# Tuning an antibody against HDC06929, mutation by mutation

HDC06929 is a protein from the Drosophilinae, a subfamily of fruit flies. The sequence used here may be just one domain of it.

Target sequence: MFPDLPQKPPRTLRYVEKAFDLVKSKKHVRDVVILNESGHPVMSTMDREDAVQFSGPFQAIRGRLERGMSKIDPTDELLMLRIRTRTNEVLLVPDSKITLLVVQNAHDYFEK

The binder is an antibody Fv, a pair of heavy-chain and light-chain variable domains.

Starting design: VH: EVTLKESGPALVKPTQTLTLTCTFSGFPLSIKEKNVGWIRQPPGKALEWLANIYTGGISDYNPSLKNRLTISKDTSKNQVVLTMTNMDPVDTATYYCARVRMSGLSVWGQGTMVTVSS VL: DIQMTQSPSSLSASVGDRVTITCLASEDINKYLAWYQQKPGKAPKLLIYAASTLESGVPSRFSGSGSGTDYTLTISSLQPEDFATYYCQQKSNRLYTFGGGTKVEIK

Co-folded model of the target and the binder:
Amino acid sequence: MFPDLPQKPPRTLRYVEKAFDLVKSKKHVRDVVILNESGHPVMSTMDREDAVQFSGPFQAIRGRLERGMSKIDPTDELLMLRIRTRTNEVLLVPDSKITLLVVQNAHDYFEK
Amino acid sequence: EVTLKESGPALVKPTQTLTLTCTFSGFPLSIKEKNVGWIRQPPGKALEWLANIYTGGISDYNPSLKNRLTISKDTSKNQVVLTMTNMDPVDTATYYCARVRMSGLSVWGQGTMVTVSS
Amino acid sequence: DIQMTQSPSSLSASVGDRVTITCLASEDINKYLAWYQQKPGKAPKLLIYAASTLESGVPSRFSGSGSGTDYTLTISSLQPEDFATYYCQQKSNRLYTFGGGTKVEIK
């Protein structure tokens, strides 16, 4: 149960903070990290060292995926990357100059 | 490498506000980027988590105590501060701060005993 | 809140004994469980995280296992320095809860 983020709204600091708080409030969410363009955590439930180490592989995958998608259809845009493992689910949501990374429960469930 | 130490009053009267400070030391040090939690333990009883403060200054609180707790960072002093309002004798405990990692509460302070009585 | 039920609350054992301590979570915590050891007058020490991973410097006689709601700490051959109180703690969400503790005493 990951809330839908608004499609490309005006990006203010308050918008980023509201999105962070909304995602953090969900019970199935274990960790939330907002990374800047340099890949550094600026808001994070992970300690900085943990956040950097954890996010690195996903940022690398994102970069390769974005380049590949651009060659296929340059008018398209990656909105979200979801990686599901046995124990957790990692969501990576690029949004302009920030990246939202969410670690949540792997079990599928709906919350209405 | 990182060392934490709690400080605060040993005795607090009922209804008063408790203020505890967790001081980081070690090299290199930046409390701004370290996650810190507070845990307490009444004499002879189990551990109880109180609050965490995270990178960016956001925090989580034990829901049963949320209205009484405030956690903050003072980056100029490399300190994390916990306040707990309306103290009661049942709040008598040893209070610990600890570094919060993905692995768990990886480094703990030595603890400070706080007694609440008239 | 996720409740952690730890059993037994205390036990007596001899050096060399195999000791088993159990934690039951009120809901699936997906192996996001840590074990701590606490000696009298001291702060707790992290032993095991992620249910089964030993923290650096922890002797191999300690092991953790389990999944879902049921978790176990095992000491394969109890040593004199292992007489302590042990706590489990869930971290499947950011609202940590501890078990009630298990005091391991010398027989």
């Amino acid at each position: 149960m990951f809330p839908d983020l608004p499609q490309k709204p005006p990006r203010t600091l308050r918008y980023v903070e509201k999105a962070f708080d909304l995602v953090k409030s969900k019970k199935h969410v274990r960790d939330v990290v907002i990374l800047n363009e340099s890949g550094h955590p600026v808001m994070s439930t992970m300690d900085r060292e943990d956040a950097v180490q954890f996010s690195g592989p996903f940022q690398a995958i994102r970069g390769r995926l974005e380049r590949g998608m651009s060659k296929i259809d340059p008018t398209d845009e990656l909105l979200m990357l979801r990686i599901r493992t046995r124990t957790n689910e990692v969501l990576l949501v690029p949004d302009s100059k920030i990246t939202l990374l969410v670690v949540q429960n792997a079990h599928d469930y709906f919350e209405k | 490498e990182v060392t934490l130490k709690e400080s605060g009053p040993a005795l607090v009267k009922p209804t008063q506000t408790l203020t505890l400070t967790c001081t980081f030391s070690g090299f290199p040090l930046s409390i701004k980027e370290k996650n810190v939690g507070w845990i307490r333990q009444p004499p002879g009883k189990a551990l109880e988590w109180l609050a965490n403060i995270y990178t960016g200054g956001i925090s989580d609180y034990n829901p049963s105590l949320k209205n009484r707790l405030t956690i903050s960072k003072d980056t100029s002093k490399n300190q994390v501060v916990l306040t707990m309002t309306n103290m009661d004798p049942v709040d008598t405990a040893t209070y610990y701060c600890a570094r919060v990692r993905m692995s768990g509460l990886s480094v703990w302070g030595q603890g400070t005993m706080v007694t609440v009585s008239s | 809140d996720i409740q952690m039920t730890q059993s037994p609350s205390s036990l007596s054992a001899s050096v060399g004994d195999r000791v088993t301590i159990t934690c039951l979570a009120s809901e699936d915590i997906n192996k996001y469980l840590a074990w701590y050891q606490q000696k009298p007058g001291k702060a707790p020490k992290l032993l095991i995280y992620a249910a089964s991973t030993l923290e650096s410097g922890v002797p191999s006689r300690f092991s953790g296992s389990g999944s879902g709601t049921d978790y176990t700490l095992t000491i394969s051959s109890l040593q004199p320095e292992d007489f302590a109180t042990y706590y489990c703690q869930q971290k499947s969400n950011r609202l940590y809860t501890f078990g009630g503790g298990t005091k391991v005493e010398i027989k």

The site on the target spans helices, strands and loops. An acidic cluster of Asp47, Glu49 and Asp50 follows a strand running from Val42 to Ser44, while Lys24 and Arg30 present positive charges elsewhere on the surface.

All structures and binding effects described here are computed, not measured. Residues are numbered sequentially along each chain, not by an antibody scheme. Each candidate is built on and compared with the reference, the best design so far.

## 1. Heavy-chain Y54A

Predicted affinity holds about steady with Y54A. Heavy-chain Tyr54, in the CDR-H2 loop, rests against target Thr45, which alanine hardly reaches. Hydrogen bonds from heavy-chain Asn35 and Thr55 to the target backbone at Met46 and Ser44 also disappear. The ring seems dispensable, but removing it gains nothing, so the starting design remains the reference.

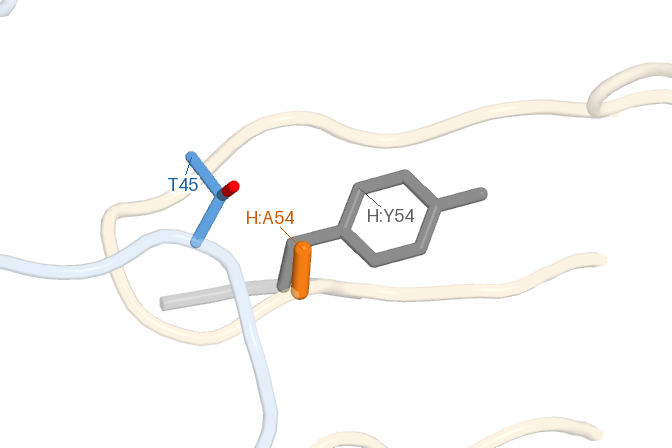
Heavy-chain Y54A beside target Thr45, with the old binder laid onto the new pose, the old side chain gray, the new one orange and the target blue. Throughout, dashed lines are the polar contacts of just the one model drawn; the discussion ignores those that don't recur across predictions.

## 2. Heavy-chain D60N

With D60N, predicted affinity falls sharply. Heavy-chain Asp60 in CDR-H2 forms a salt bridge with target Lys24, and with asparagine there the antibody can no longer be placed reliably on the target. Asparagine is nearly the same size but neutral, which points to the negative charge as the important feature. Asp60 stays.

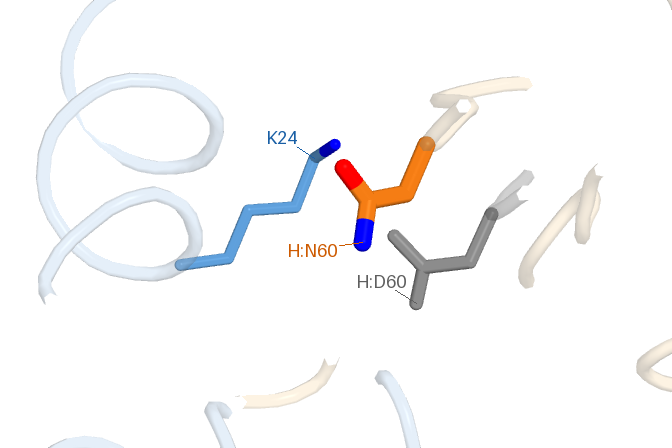
Heavy-chain D60N with target Lys24.

## 3. Heavy-chain D60Q + R101H

The D60Q + R101H candidate is expected to be a far weaker binder and is dropped. In the reference, heavy-chain Asp60 pairs with target Lys24, and heavy-chain Arg101 in CDR-H3 pairs with target Glu49 and Asp50. Glutamine is neutral and histidine mostly so. No trustworthy pose emerges, and the effects cannot be separated, though D60N suggests that losing the acid could be enough.

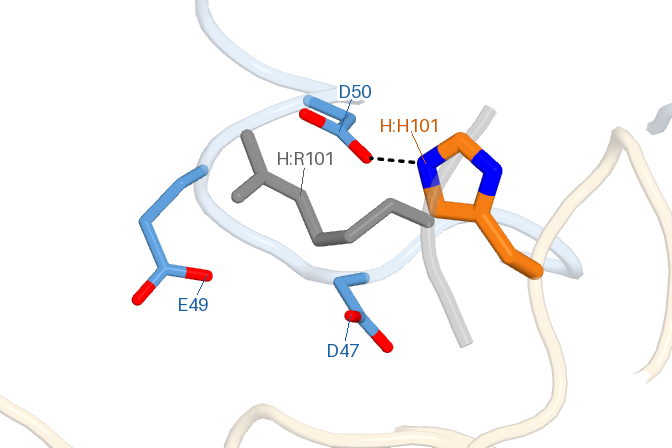
Heavy-chain R101H with target Asp47, Glu49 and Asp50.

## 4. Heavy-chain K34V + T55L

Together, K34V + T55L are predicted to boost binding. In CDR-H1, heavy-chain Lys34 forms a salt bridge with target Glu49, whereas valine sits against Asp47, and heavy-chain Leu29 now meets Glu49. In CDR-H2, leucine keeps threonine's backbone hydrogen bond to target Ser44 and adds packing against Pro41, Ser44 and Arg48.

A closer fit may outweigh the lost charge pair, although neither mutation can be credited alone. This candidate becomes the reference.

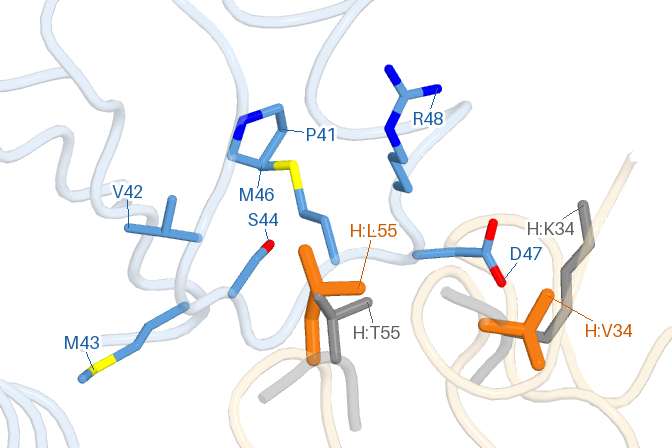
Heavy-chain K34V + T55L with target residues including Pro41, Ser44, Asp47 and Arg48.

## 5. Heavy-chain L55W

L55W is expected to hurt binding. Tryptophan retains leucine's packing partners, spreads onto target Val42, Met43 and Asp47, and trades the backbone hydrogen bond with Ser44 for a bond to the Met46 backbone. Touching more of the target is not the same as fitting it, and the rigid ring may be too bulky here. Heavy-chain Leu55 is kept.

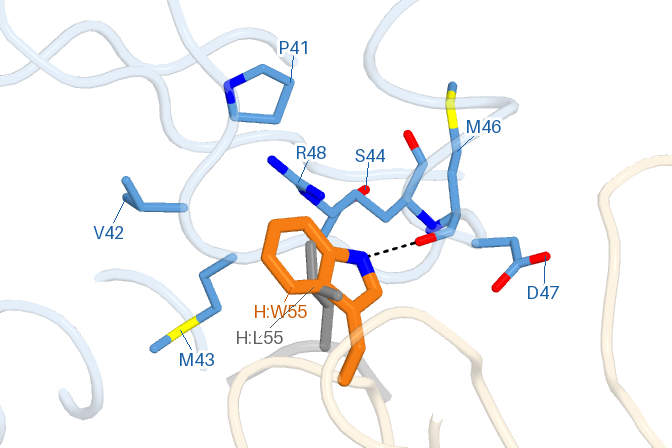
Heavy-chain L55W with target Pro41 to Ser44 and Met46 to Arg48.

## 6. Heavy-chain R101N

Predicted affinity falls with R101N. Heavy-chain Arg101 lies against target Asp47 and Asp50 and forms salt bridges with Glu49 and Asp50, while the short, neutral asparagine only grazes this cluster. Heavy-chain Leu29 and Val34 lose their packing too. The acidic surface appears to need a positive charge that can reach it, so arginine stays.

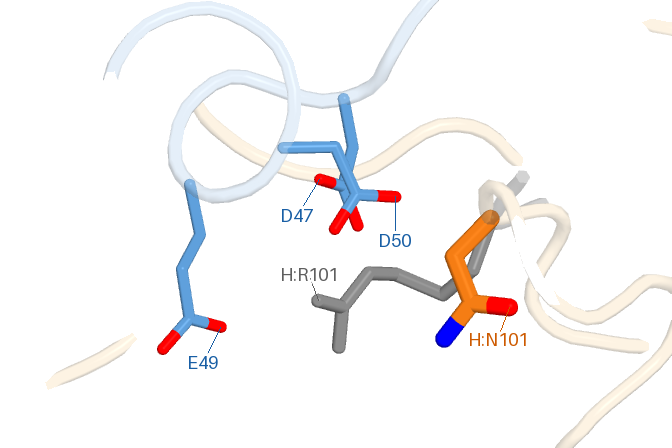
Heavy-chain R101N with target Asp47, Glu49 and Asp50.

## 7. Heavy-chain G56I

G56I is predicted to diminish binding and is set aside. Heavy-chain Gly56 in CDR-H2 only brushes target Val42 and Met43. Isoleucine settles against Met43, but neighbouring heavy-chain Leu55 loses its Pro41 contact and its backbone hydrogen bond to Ser44. A side chain that branches so near the backbone may sit awkwardly in this loop, though the contacts do not establish the cause.

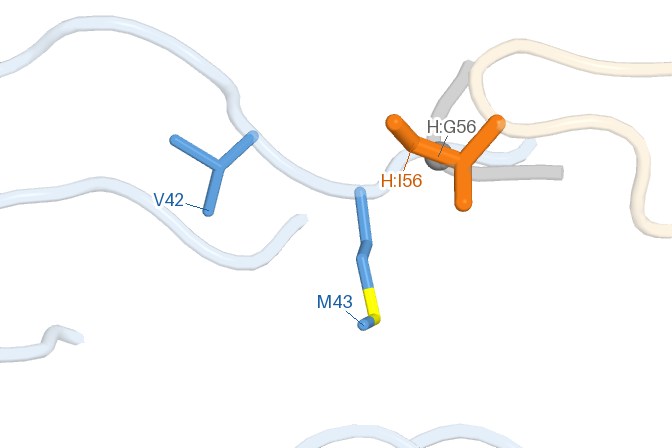
Heavy-chain G56I with target Val42 and Met43.

## 8. Light-chain N30H

N30H makes little difference to predicted binding. In the reference, light-chain Asn30 in CDR-L1 touches target Thr87 and hydrogen bonds to its backbone. Histidine leans on target Asn105 instead. One loop contact seems about as good as the other, and the reference stands.

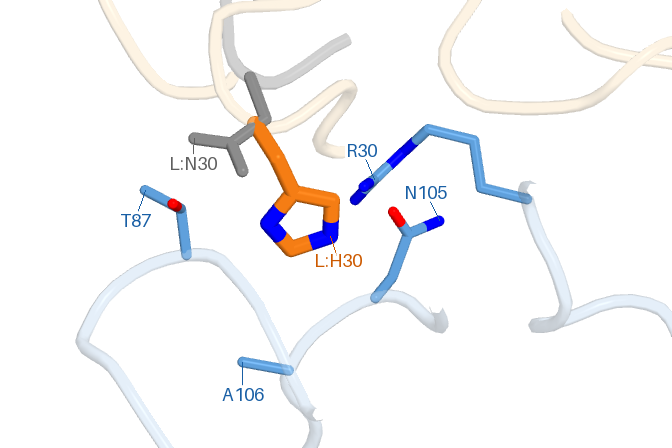
Light-chain N30H with target Arg30, Thr87, Asn105 and Ala106.

## 9. Heavy-chain R101K

The R101K candidate is expected to bind about as well as the reference. Lysine preserves the salt bridges to target Glu49 and Asp50 and still lies against Asp47. Heavy-chain Leu29 and Val34 lose their packing just as they do with R101N, so charge and reach are the likelier explanation for the difference between those candidates. The reference keeps arginine.

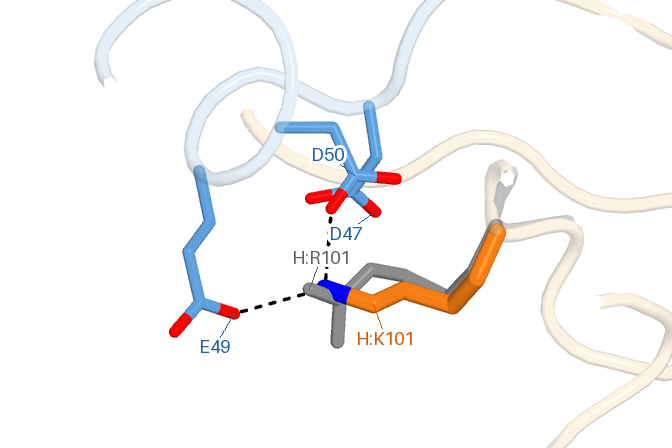
Heavy-chain R101K with target Asp47, Glu49 and Asp50.

## 10. Heavy-chain Y54K + light-chain Y32E

Combining Y54K + Y32E leaves predicted affinity roughly level. Heavy-chain position 54 exchanges packing against target Thr45 for a salt bridge with Asp31. Light-chain Tyr32 in CDR-L1 hydrogen bonds to target Arg30 and Asn88, but glutamate makes only glancing contact with Arg30, despite their opposite charges.

The pose also shifts, rearranging contacts around heavy-chain Asn35, Leu55 and Gly56. Gains and losses may cancel, and neither mutation is carried forward.

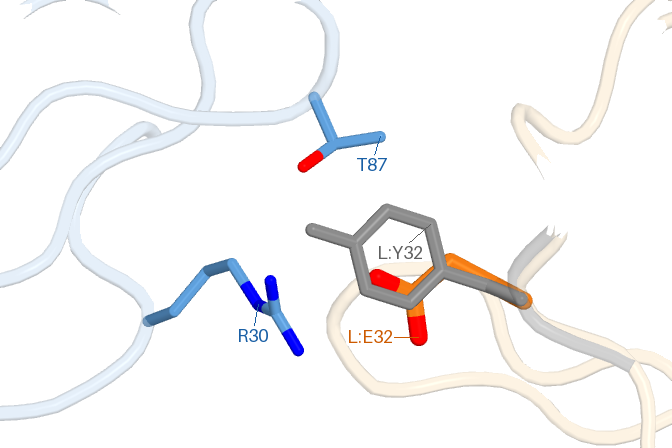
Light-chain Y32E with target Arg30 and Thr87, the old binder laid onto the new pose.

## 11. Light-chain R94E

R94E is expected neither to help nor to hurt much. Light-chain Arg94 in CDR-L3 hydrogen bonds to the target backbone at Lys24 and Val29, but also brings its positive charge close to that of Lys24. Glutamate removes the repulsion along with those bonds, and scarcely reaches Lys24. Heavy-chain Ile58 and Ser59 lose hold of that lysine, while light-chain Glu27 gains a salt bridge with target Lys27. The trade looks even, and Arg94 stays.

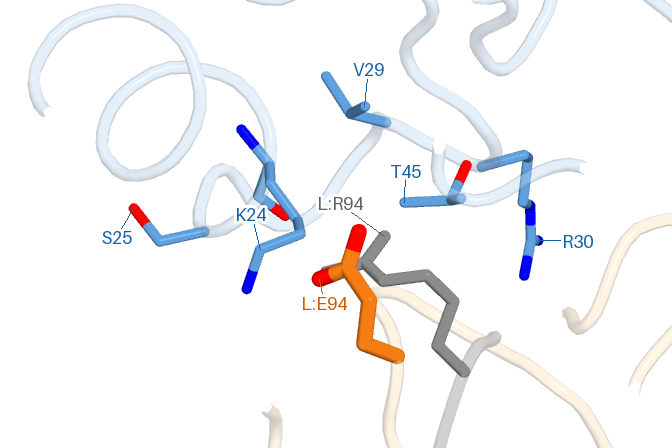
Light-chain R94E with target Lys24, Ser25, Val29, Arg30 and Thr45.

## 12. Heavy-chain G56R

Predicted affinity rises with G56R. Where heavy-chain Gly56 hardly meets the target, arginine lays its long stem across Val42 and Met43 and forms a salt bridge with Glu17. Among other adjustments, heavy-chain Ile58 gains contact with target Met43, and heavy-chain Val34 eases off Asp47.

Isoleucine at position 56 also reaches Met43, so the advantage probably comes from arginine's flexibility and charged tip. This candidate becomes the reference.

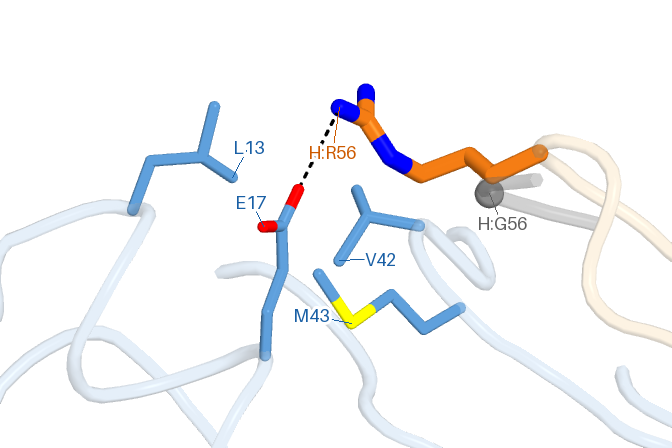
Heavy-chain G56R with target Leu13, Glu17, Val42 and Met43.

## 13. Heavy-chain I58S + light-chain E55Q

No clear change in binding is predicted for I58S + E55Q. Heavy-chain Ile58 in CDR-H2 nestles against target Phe20, Lys24 and Met43. Serine keeps only Phe20 but adds a hydrogen bond to Asp21, which may compensate. Light-chain position 55 in CDR-L2 has no consistent target contact with either side chain. The pair is not adopted.

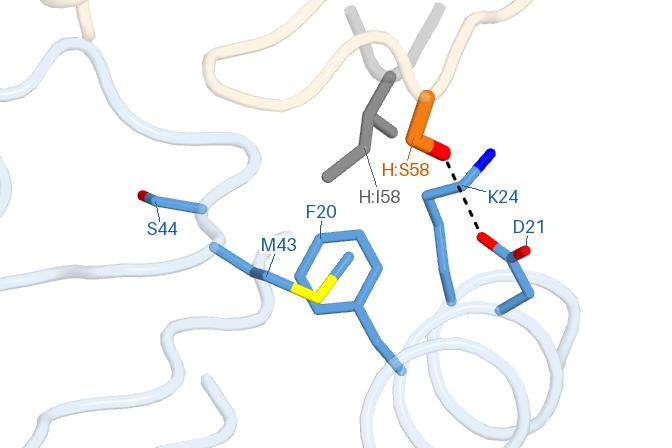
Heavy-chain I58S with target Phe20, Asp21, Lys24, Met43 and Ser44.

## 14. Light-chain E55Q

On its own, E55Q leaves predicted affinity about where it is. Neither light-chain Glu55 nor its neutral replacement steadily engages the target, which probably explains why this charge matters so much less than that of heavy-chain Asp60. The reference is unchanged.

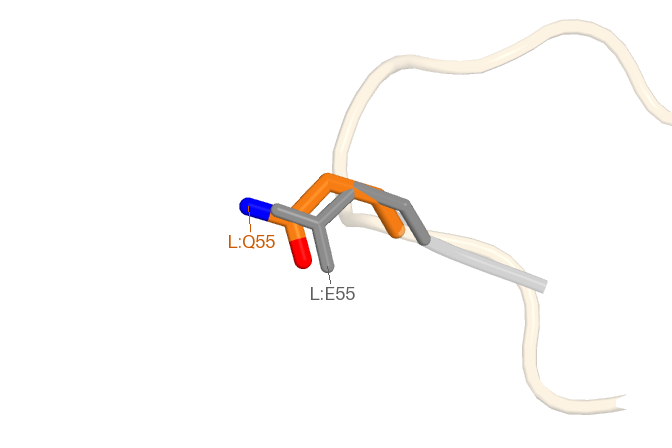
Light-chain E55Q, with no target residue near enough to draw.

## 15. Heavy-chain I58S

I58S alone is also expected to have little effect on binding. Serine again stays against target Phe20, gives up Lys24 and Met43, and hydrogen bonds to Asp21. This partly nonpolar, partly charged surface seems to accept either hydrophobic packing or a small polar group. Heavy-chain Ile58 remains.

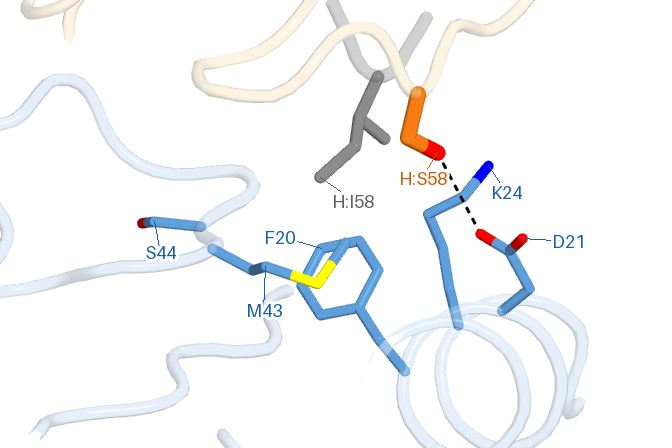
Heavy-chain I58S beside target Phe20, Asp21, Lys24, Met43 and Ser44.

## 16. Heavy-chain V34R

The V34R candidate is expected to be a weaker binder. Heavy-chain Val34 only skims target Asp47, whereas arginine forms a salt bridge with Glu49, and heavy-chain Glu33 gains one with target Arg48. However, heavy-chain Leu29 loses its packing against Glu49, and heavy-chain Leu55 comes away from Arg48.

The starting lysine also pairs with Glu49 without Leu29 in contact, so a long, positive side chain here may disturb its neighbours more than its salt bridge repays. Valine is kept.

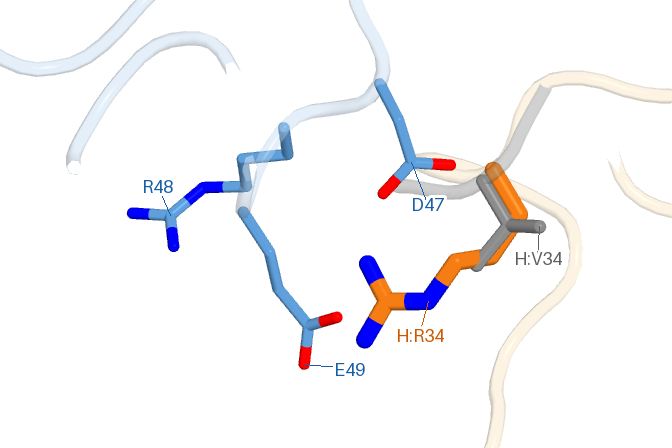
Heavy-chain V34R with target Asp47, Arg48 and Glu49.

## 17. Heavy-chain S59T

Predicted binding hardly moves with S59T. Heavy-chain Ser59 in CDR-H2 hydrogen bonds to target Lys24 through its backbone, and threonine does the same. Light-chain Asn30 and Arg94 lose packing against target Thr87 and Arg30, respectively, at no evident cost. The reference retains serine.

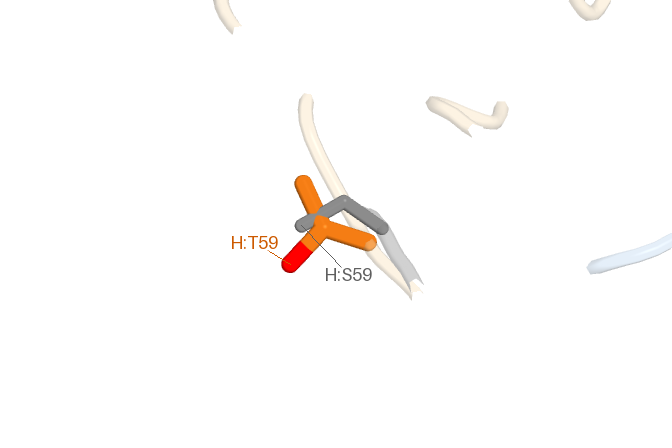
Heavy-chain S59T, with no target residue close enough to show.

## The best design and what the target wants

The best design is candidate 12, carrying heavy-chain K34V + T55L + G56R. It is expected to be a far stronger binder than the starting design, although confidence in its modelled interface is only moderate.

Final design: VH: EVTLKESGPALVKPTQTLTLTCTFSGFPLSIKEVNVGWIRQPPGKALEWLANIYLRGISDYNPSLKNRLTISKDTSKNQVVLTMTNMDPVDTATYYCARVRMSGLSVWGQGTMVTVSS VL: DIQMTQSPSSLSASVGDRVTITCLASEDINKYLAWYQQKPGKAPKLLIYAASTLESGVPSRFSGSGSGTDYTLTISSLQPEDFATYYCQQKSNRLYTFGGGTKVEIK

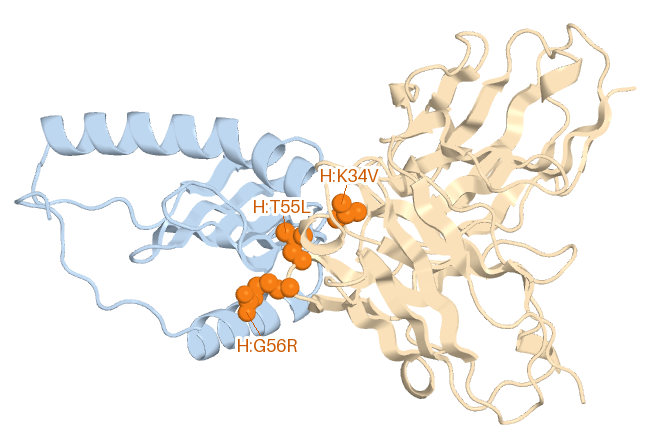
The final complex, with the target pale blue, the binder pale orange and side chains that differ from the start as orange spheres.

The predictions favor well-placed charges on the heavy chain. Position 60 wants an aspartate facing target Lys24. Position 101 wants arginine or lysine, working alongside heavy-chain Arg99 at the target's acidic cluster. Position 56 does best with an arginine that crosses target Val42 and Met43 to reach Glu17.

Around these charges, the predictions favor modest hydrophobic side chains, with heavy-chain Val34 and Leu55 succeeding as a pair. Heavy-chain Asn35 bonds to the target backbone and heavy-chain Met102 lies against target Met46 and Phe54, though neither is varied here. Heavy-chain positions 54, 58 and 59 and light-chain positions 30, 55 and 94 tolerate the substitutions tried.

The changes to avoid, on these predictions, are all on the heavy chain: neutralizing position 60 or 101, or placing tryptophan at 55, isoleucine at 56 or arginine at 34. Those last substitutions all make new contacts yet lower predicted affinity, which suggests that a new contact pays only when the side chain also suits the loop around it.